Editing a nanobody against a tape measure chaperone

The surface this nanobody covered on the tape measure chaperone was a largely hydrophobic patch, built from neighboring helices and a loop near the N-terminus. Phenylalanines and isoleucines filled much of it, with polar and charged side chains close by. Nothing here was measured: the structures were computed, and every effect on binding was a prediction drawn from them.

The target sequence: MTREQYLTLCESLGQAPDPALLPAELEDFPEIVRVGITIYNNLLDQYVPGDLPAYIGKDKSSLPVLFEIYAITELVEKEFILNIINIFDTKAVQASKKRIEQLGKKSKTKPTTKPHSRPGGK

The starting nanobody: QVQLVESGGGLVQPGGSLRLSCAASGFDFIVLAMGWYRQAPGKQRELVARFILFLLASYADSVKGRFTISGDNAKNTVYLQMNSLKPEDTAVYYCNAVITLVPNTNVPYDYWGQGTQVTVSS

In silico complex, binder last:
Amino acid sequence: MTREQYLTLCESLGQAPDPALLPAELEDFPEIVRVGITIYNNLLDQYVPGDLPAYIGKDKSSLPVLFEIYAITELVEKEFILNIINIFDTKAVQASKKRIEQLGKKSKTKPTTKPHSRPGGK
Amino acid sequence: QVQLVESGGGLVQPGGSLRLSCAASGFDFIVLAMGWYRQAPGKQRELVARFILFLLASYADSVKGRFTISGDNAKNTVYLQMNSLKPEDTAVYYCNAVITLVPNTNVPYDYWGQGTQVTVSS
Repeated sequence: MTREQYLTLCESLGQAPDPALLPAELEDFPEIVRVGITIYNNLLDQYVPGDLPAYIGKDKSSLPVLFEIYAITELVEKEFILNIINIFDTKAVQASKKRIEQLGKKSKTKPTTKPHSRPGGK
Repeated sequence: QVQLVESGGGLVQPGGSLRLSCAASGFDFIVLAMGWYRQAPGKQRELVARFILFLLASYADSVKGRFTISGDNAKNTVYLQMNSLKPEDTAVYYCNAVITLVPNTNVPYDYWGQGTQVTVSS
């Protein structure tokens, strides 16, 4: 949802906009940065299957098509957008790994301070 | 939820230096940009320096050559080294971050610090 779409929705509902829900304005960002974010968001997510699926980043196989659609022709531009994608993937993978580790610690940790679990012991 | 923690303001003589810092803390987010705006009494808030993706720095003309923005992407932290301070630099300095939340990375939001006073006077 863009800022304009949010403001239009608020007006149609007769509600004052909530500043905490107001989307950021990106018009003053360099165009290559805006395009890079758009390309990143159009890439497909990849997960290792399982009970706790681990995020492993974006599938980059569609990048040549996305570069063509967005008229990204120069190697320096392609390299810059790949850099953006790698920054985003690194953060997203780290967040997934941290969440899975926290869930693993929670399921493996037992309280040792309960009075009737064992005399003098644990 | 994301919070910005600012530090480094204070009182300094003309020609002096200060270093501001701002860290984005919380979970599951990507920083698109971080930087500082400033507001002097009776004036509009103005951009001072911005660090886009921890790669692209930009500055207001009035601070170029005197202020340097830098950052640590791993800590989601930016620093503003302010040298050769002038009385005209007196203002409240606000950290700003443009942040998107993981996994819903399609809509970025502005986050603001509480502000820190910088006073340059004899």

A script chose the edits, and each design was built on and compared with the best so far, called the reference. Edited residues always belong to the nanobody, whose binding loops are CDR1, CDR2 and CDR3, and the residues they touch belong to the target.

The first design combined L32Q in CDR1 with Y109Q in CDR3. Leu32 had rested against the target's Ile37 and Phe88, and Tyr109 against Leu21, Leu22 and Pro23. Predicted binding was sharply reduced. The nanobody could not be placed reliably, leaving no new contacts to inspect. Polar glutamines probably made poor partners for these hydrophobic spots, though either edit could have done the damage.

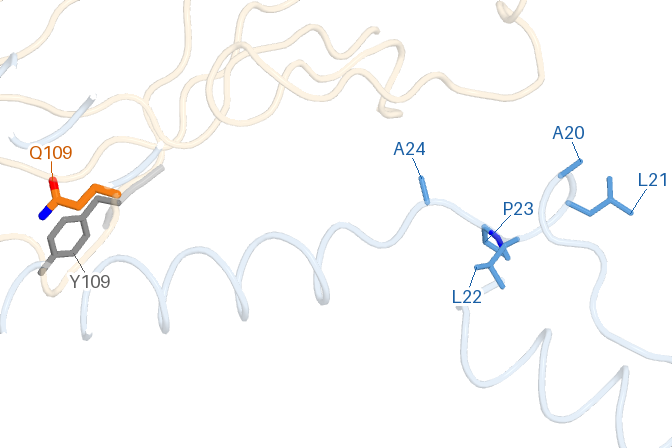
Y109Q beside target residues Ala20 to Ala24, with the old side chain gray, the new one orange and the target's residues blue. These views use one predicted model apiece and draw its polar contacts as dashes; the text counts only contacts that most of the models share.

Next came V31I in CDR1 and L53V in CDR2. Val31 had no consistent partner, while Leu53 touched the target's Ile84 and Phe88. The calculation favored the pair, which became the reference. Ile31 only grazed Phe88, but Val53 kept both partners and added Val33, and the nanobody's Leu55 reached Phe80. The shorter side chain may have let CDR2 settle closer to the helices.

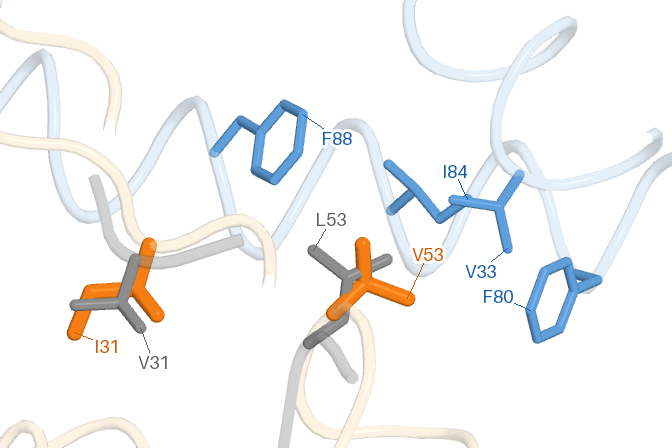
L53V and V31I with the target's Val33, Phe80, Ile84 and Phe88.

L55S in CDR2 was then paired with D110N in CDR3. Leu55 had lain against the target's Phe80, Asn83 and Ile87, and Asp110 had touched Ala24 and formed a salt bridge with Arg3. Predicted affinity decreased. Ser55 hydrogen-bonded to Asn83 and Asn110 to the backbone of Leu22, but the Arg3 bridge vanished, as did one between the nanobody's Arg50 and the target's Asp28. The new bonds apparently did not repay those losses.

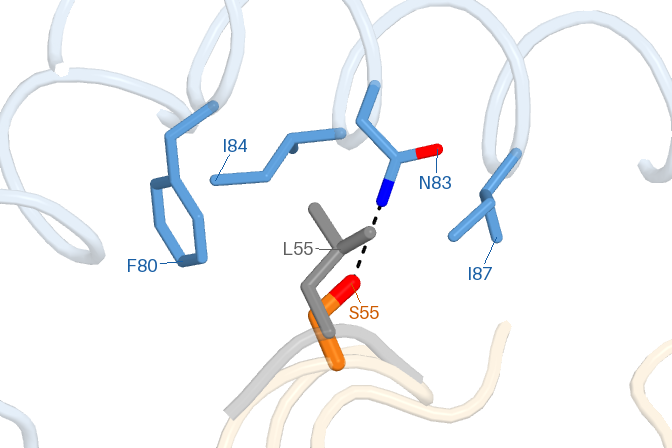
L55S with the target's Phe80, Asn83, Ile84 and Ile87.

The fourth design carried I30T in CDR1 and P108I in CDR3. Ile30 had touched the target's Phe88, while Pro108 met Ala24 and Leu26 and shared a backbone hydrogen bond with Ala24. Predicted binding was essentially unchanged, so the reference stayed. Thr30 still reached Phe88, and Ile108 lay against Glu25 and Leu26 without the backbone bond. Gains near the target's N-terminus seem to have balanced losses elsewhere.

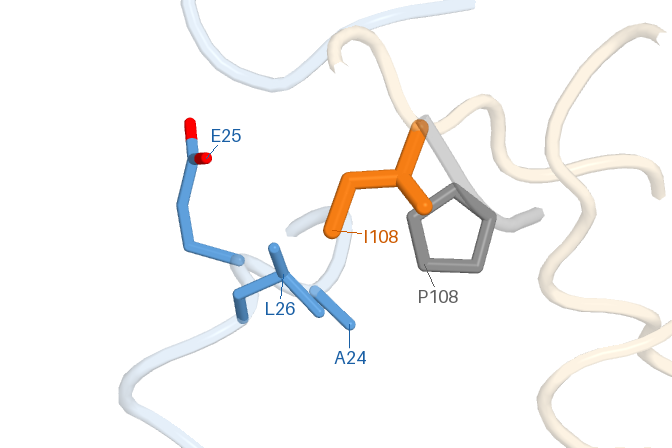
P108I with the target's Ala24, Glu25 and Leu26.

Another pairing put L55S with P108I, replacing the leucine on the target's Phe80, Asn83 and Ile87 and the proline on Ala24 and Leu26. The calculation showed no real preference, and neither edit was kept. The nanobody shifted, with Ser55 against Phe80 and Ile108 against Glu25 and Leu26. Its Val53 traded Phe88 for Phe80, one of several exchanges that may have cancelled out.

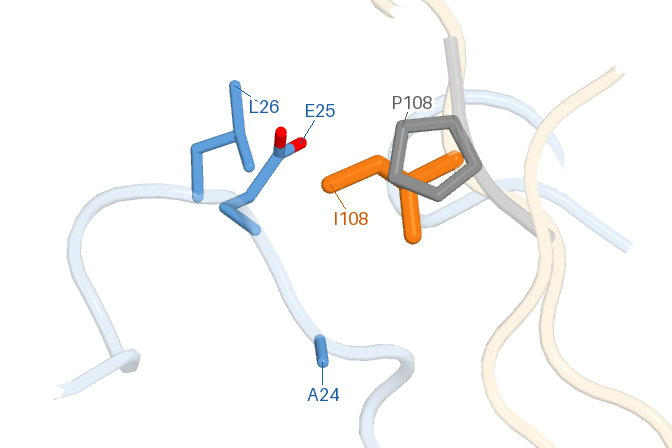
P108I beside target residues Ala24 to Leu26.

The sixth design introduced F27G in CDR1 and L56M in CDR2. Phe27 had no regular target contact in the reference, and Leu56 touched Phe80. These edits were predicted to stabilize the complex and were carried forward. Met56 spanned Pro30 and Phe80, plausibly because methionine is longer and more flexible. Gly27 made no lasting contact, but the nanobody's Asp28 switched its salt bridge from Arg99 to Lys98, so a change in CDR1 may also have contributed.

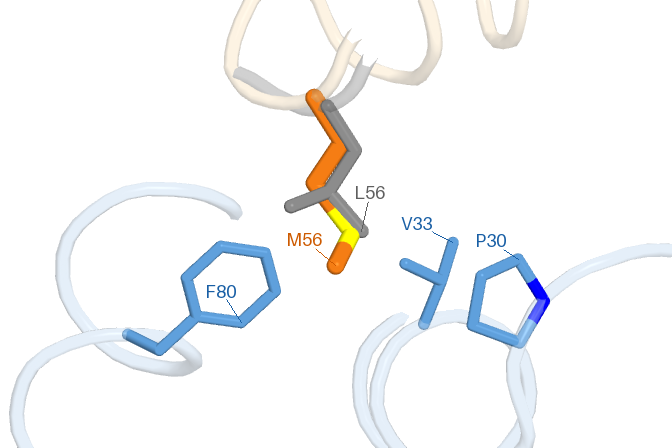
L56M with the target's Pro30, Val33 and Phe80.

On this reference, I30T was tried with D110N. Ile30 had been touching the target's Tyr40 and Phe88, and Asp110 still met Arg3 and Ala24. The result was expected to be a weaker binder. Thr30 retained only Phe88, and Asn110 merely brushed Ala24. Both designs containing D110N had now fallen behind, suggesting that the negative charge mattered, although that edit was never tested alone.

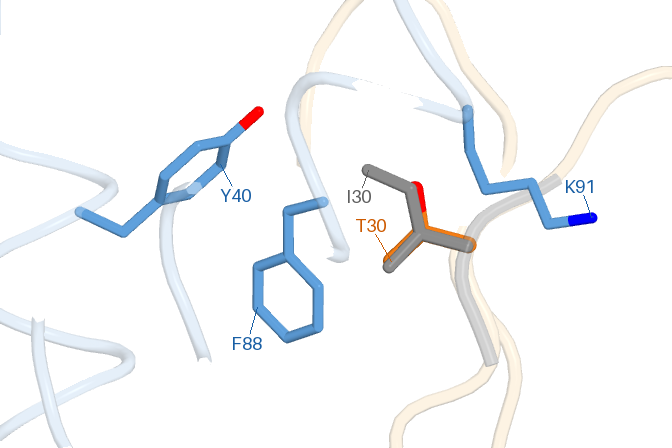
I30T with the target's Tyr40, Phe88 and Lys91.

Two CDR2 edits followed, R50W and L55A. Arg50 had formed a salt bridge with the target's Asp28 and leaned on Phe29, while Leu55 covered Phe80, Asn83 and Ile87. The calculation disfavored this design. Trp50 touched the same two residues but could not pair with a charge, and Ala55 scarcely reached Phe80 and Asn83. The missing bridge, the thinner packing or both could account for the decline.

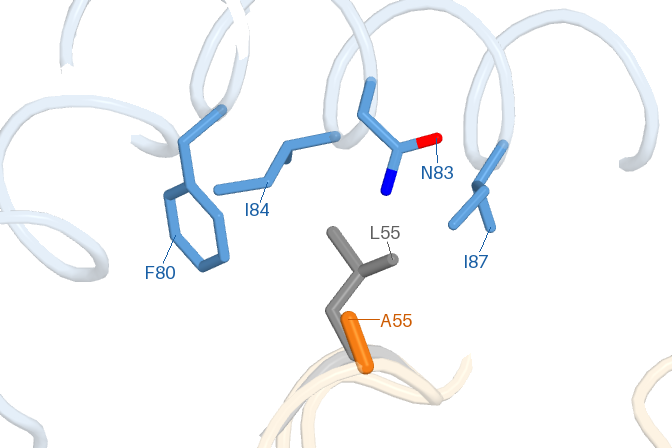
L55A with the target's Phe80, Asn83, Ile84 and Ile87.

The ninth design brought together I30T, L55S and P108I. Ile30 had contacted the target's Tyr40 and Phe88; Leu55 had met Phe80, Asn83 and Ile87; and Pro108 had held Ala24 and Leu26. Predicted binding improved, and all three edits entered the reference. In a shifted pose, Thr30 touched Ile87 and Phe88, Ser55 hydrogen-bonded to Asn83, and Ile108 rested on Leu26. The nanobody's Arg45, Val53 and Phe54 gained contacts, while Arg50 lost its salt bridge. These edits had brought no gain in earlier pairings, so the benefit may have required all three, or the presence of Gly27 and Met56.

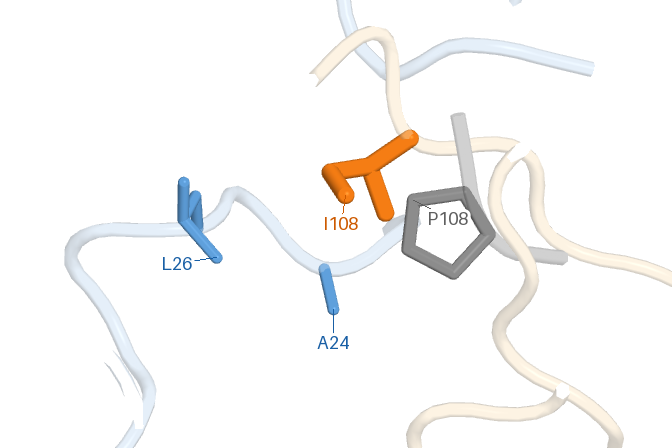
P108I with the target's Ala24 and Leu26.

The reversal T30I was then combined with N104D in CDR3. Thr30 had sat against the target's Ile87 and Phe88, and Asn104 had touched Phe88 and hydrogen-bonded to Asn41. Predicted affinity fell. Ile30 contacted Phe88 and Lys91, Asp104 found no stable partner, and the nanobody's framework lost hydrogen bonds to Ile87 and Lys91. A charge beside Phe88 was probably costly to bury, and the larger Ile30 may have nudged the framework away.

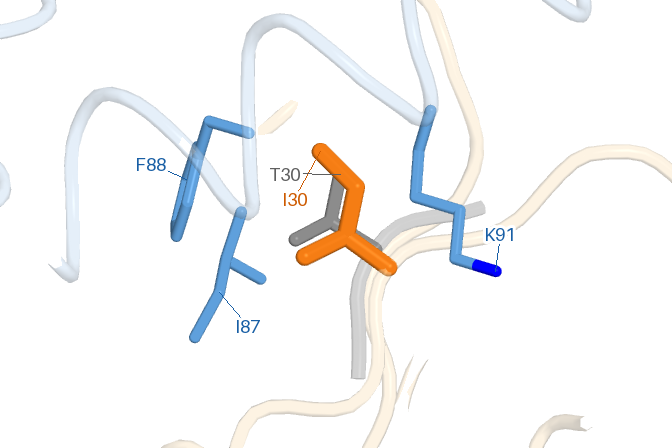
T30I with the target's Ile87, Phe88 and Lys91.

S55T, N104V and I108L came next. Ser55 had bonded to the target's Asn83, Asn104 had engaged Asn41 and Phe88, and Ile108 had touched Leu26. Predicted affinity held about level, leaving the reference in place. Thr55 lay against Phe80; Val104 against Ile37, Tyr40 and Phe88; and Leu108 against Glu25, Leu26 and Phe29. Added packing apparently made up for the lost hydrogen bonds.

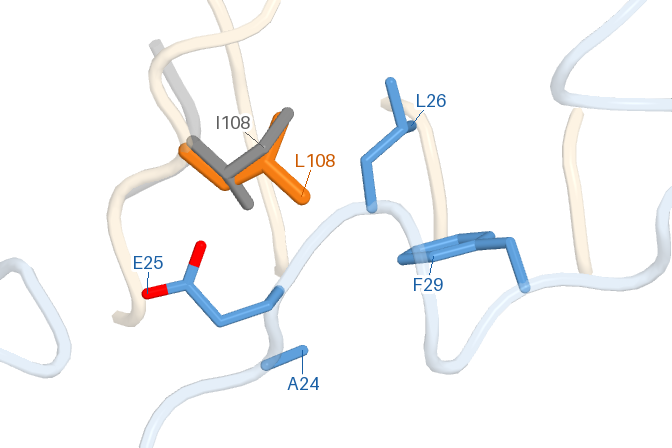
I108L with the target's Ala24, Glu25, Leu26 and Phe29.

The twelfth design joined L32F with T100N and I108L, the latter two in CDR3. Leu32 had contacted the target's Phe29 and Phe88, Thr100 had met Phe88, and Ile108 had met Leu26. This set was predicted to destabilize the complex severely. Phe32 added Val33, Ile37 and Ile84, Asn100 kept Phe88, and Leu108 touched Phe88 and bonded to the Ala24 backbone. However, the nanobody moved and gave up contacts with Leu21 and Ala95. Since I108L had been tolerated in other company, the bulky ring or Asn100 was the likelier cause.

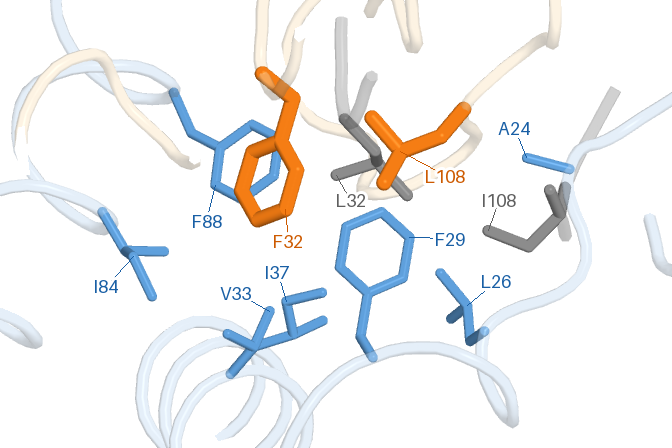
L32F and I108L among target residues including Ala24, Leu26, Phe29, Ile37 and Phe88.

Then I31V and A33P in CDR1 were tried with S55K. Ile31 had skimmed the target's Ile87, Ala33 had sat against Phe29, and Ser55 had bonded to Asn83. The calculation strongly disfavored the combination. No dependable pose emerged, so contacts could not explain why. Proline may have distorted the backbone at the end of CDR1, or the long, charged lysine may have fitted badly near Phe80.

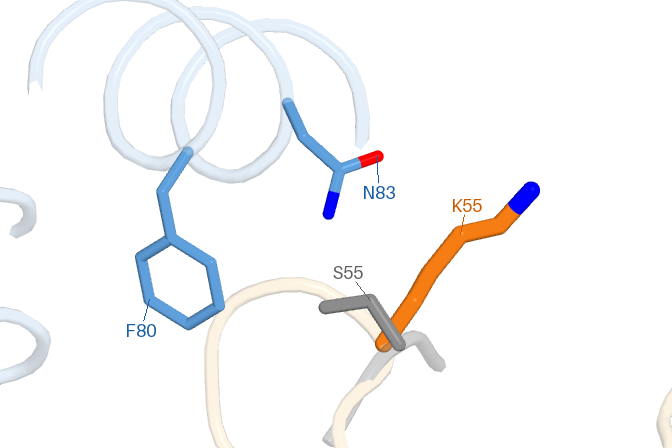
S55K laid onto the reference's pose, with the target's Phe80 and Asn83.

D28Q and L32Y both altered CDR1. The nanobody's Asp28 had touched Ala95 and formed a salt bridge with Lys98, while Leu32 lay against Phe29 and Phe88. Predicted binding dropped steeply. Gln28 kept only Ala95. Tyr32 added Leu26 and Ile37, but the nanobody's Val53, Thr100 and Val102 lost their respective contacts with Phe80, Phe88 and Lys91. An aromatic ring at position 32 may again have crowded the interface, though the lost bridge could also have mattered.

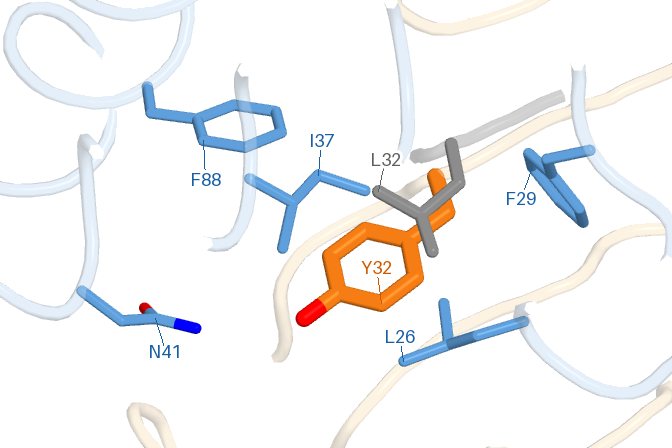
L32Y with the target's Leu26, Phe29, Ile37, Asn41 and Phe88.

Another design paired R50F with D110W. Arg50 had only glancing contact with the target's Ala24 and Phe29, whereas Asp110 touched Pro23 and hydrogen-bonded to the backbones of Met1 and Ala24. A much weaker binder was predicted. Its placement was too uncertain to read, but tryptophan may have been too large for aspartate's polar niche, and a cost from Phe50 could not be excluded.

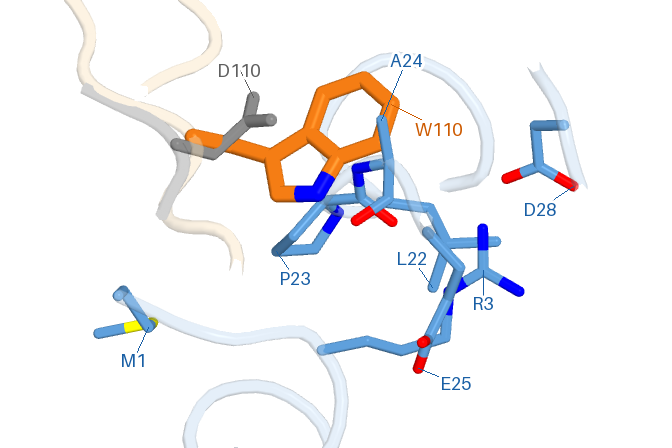
D110W laid onto the reference's pose, with target residues including Met1, Arg3, Pro23 and Ala24.

F54L and S55N changed neighbors in CDR2. Phe54 had rested on the target's Ile87, and Ser55 had bonded to Asn83. Predicted binding was reduced. Leu54 spread across Phe80, Asn83, Ile84 and Ile87, but Asn55 held no consistent contact, and the nanobody's Asn73 let go of Ile87. The wider packing apparently did not offset the lost hydrogen bonds.

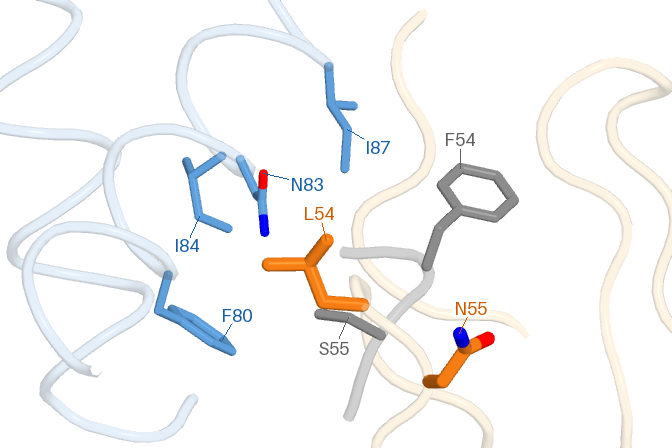
F54L and S55N with the target's Phe80, Asn83, Ile84 and Ile87.

The best design overall was the ninth, carrying F27G, I30T, V31I, L53V, L55S, L56M and P108I. Its interface was modelled with confidence, and its predicted binding was greatly improved over the start.

Its sequence: QVQLVESGGGLVQPGGSLRLSCAASGGDFTILAMGWYRQAPGKQRELVARFIVFSMASYADSVKGRFTISGDNAKNTVYLQMNSLKPEDTAVYYCNAVITLVPNTNVIYDYWGQGTQVTVSS

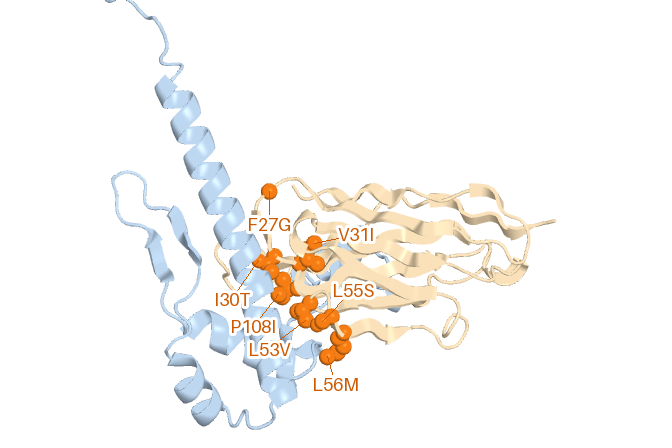
The whole final complex, with the target pale blue, the nanobody pale orange and side chains that differ from the start as orange spheres.

Because edits always came in groups, the lessons for single positions remain inferences. The predictions favored a binder that covered the target's hydrophobic center with modest side chains: Leu32 and Ala33 on Phe29, Thr30 and Thr100 on Phe88, Val53 on Phe80 and Ile84, and a flexible Met56 across Pro30 and Phe80. The nanobody's Phe54 on Ile87 and Ile108 on Leu26 extended that cover.

Around this center, they favored well-placed polar groups: the nanobody's Asp28 with Lys98, Ser55 with Asn83, Asn104 with Asn41, Asp110 with the N-terminal backbone, and framework Asn73 with Ile87 and Lys91. Position 104 also tolerated valine in one combination. The changes to avoid, judging by the disfavored designs, were aromatic rings or glutamine at 32, aromatic rings at 50, proline at 33, a negative charge at 104 and replacement of Asp110. On this surface, a side chain that touched more of the target brought no predicted gain when the contacts around it gave way.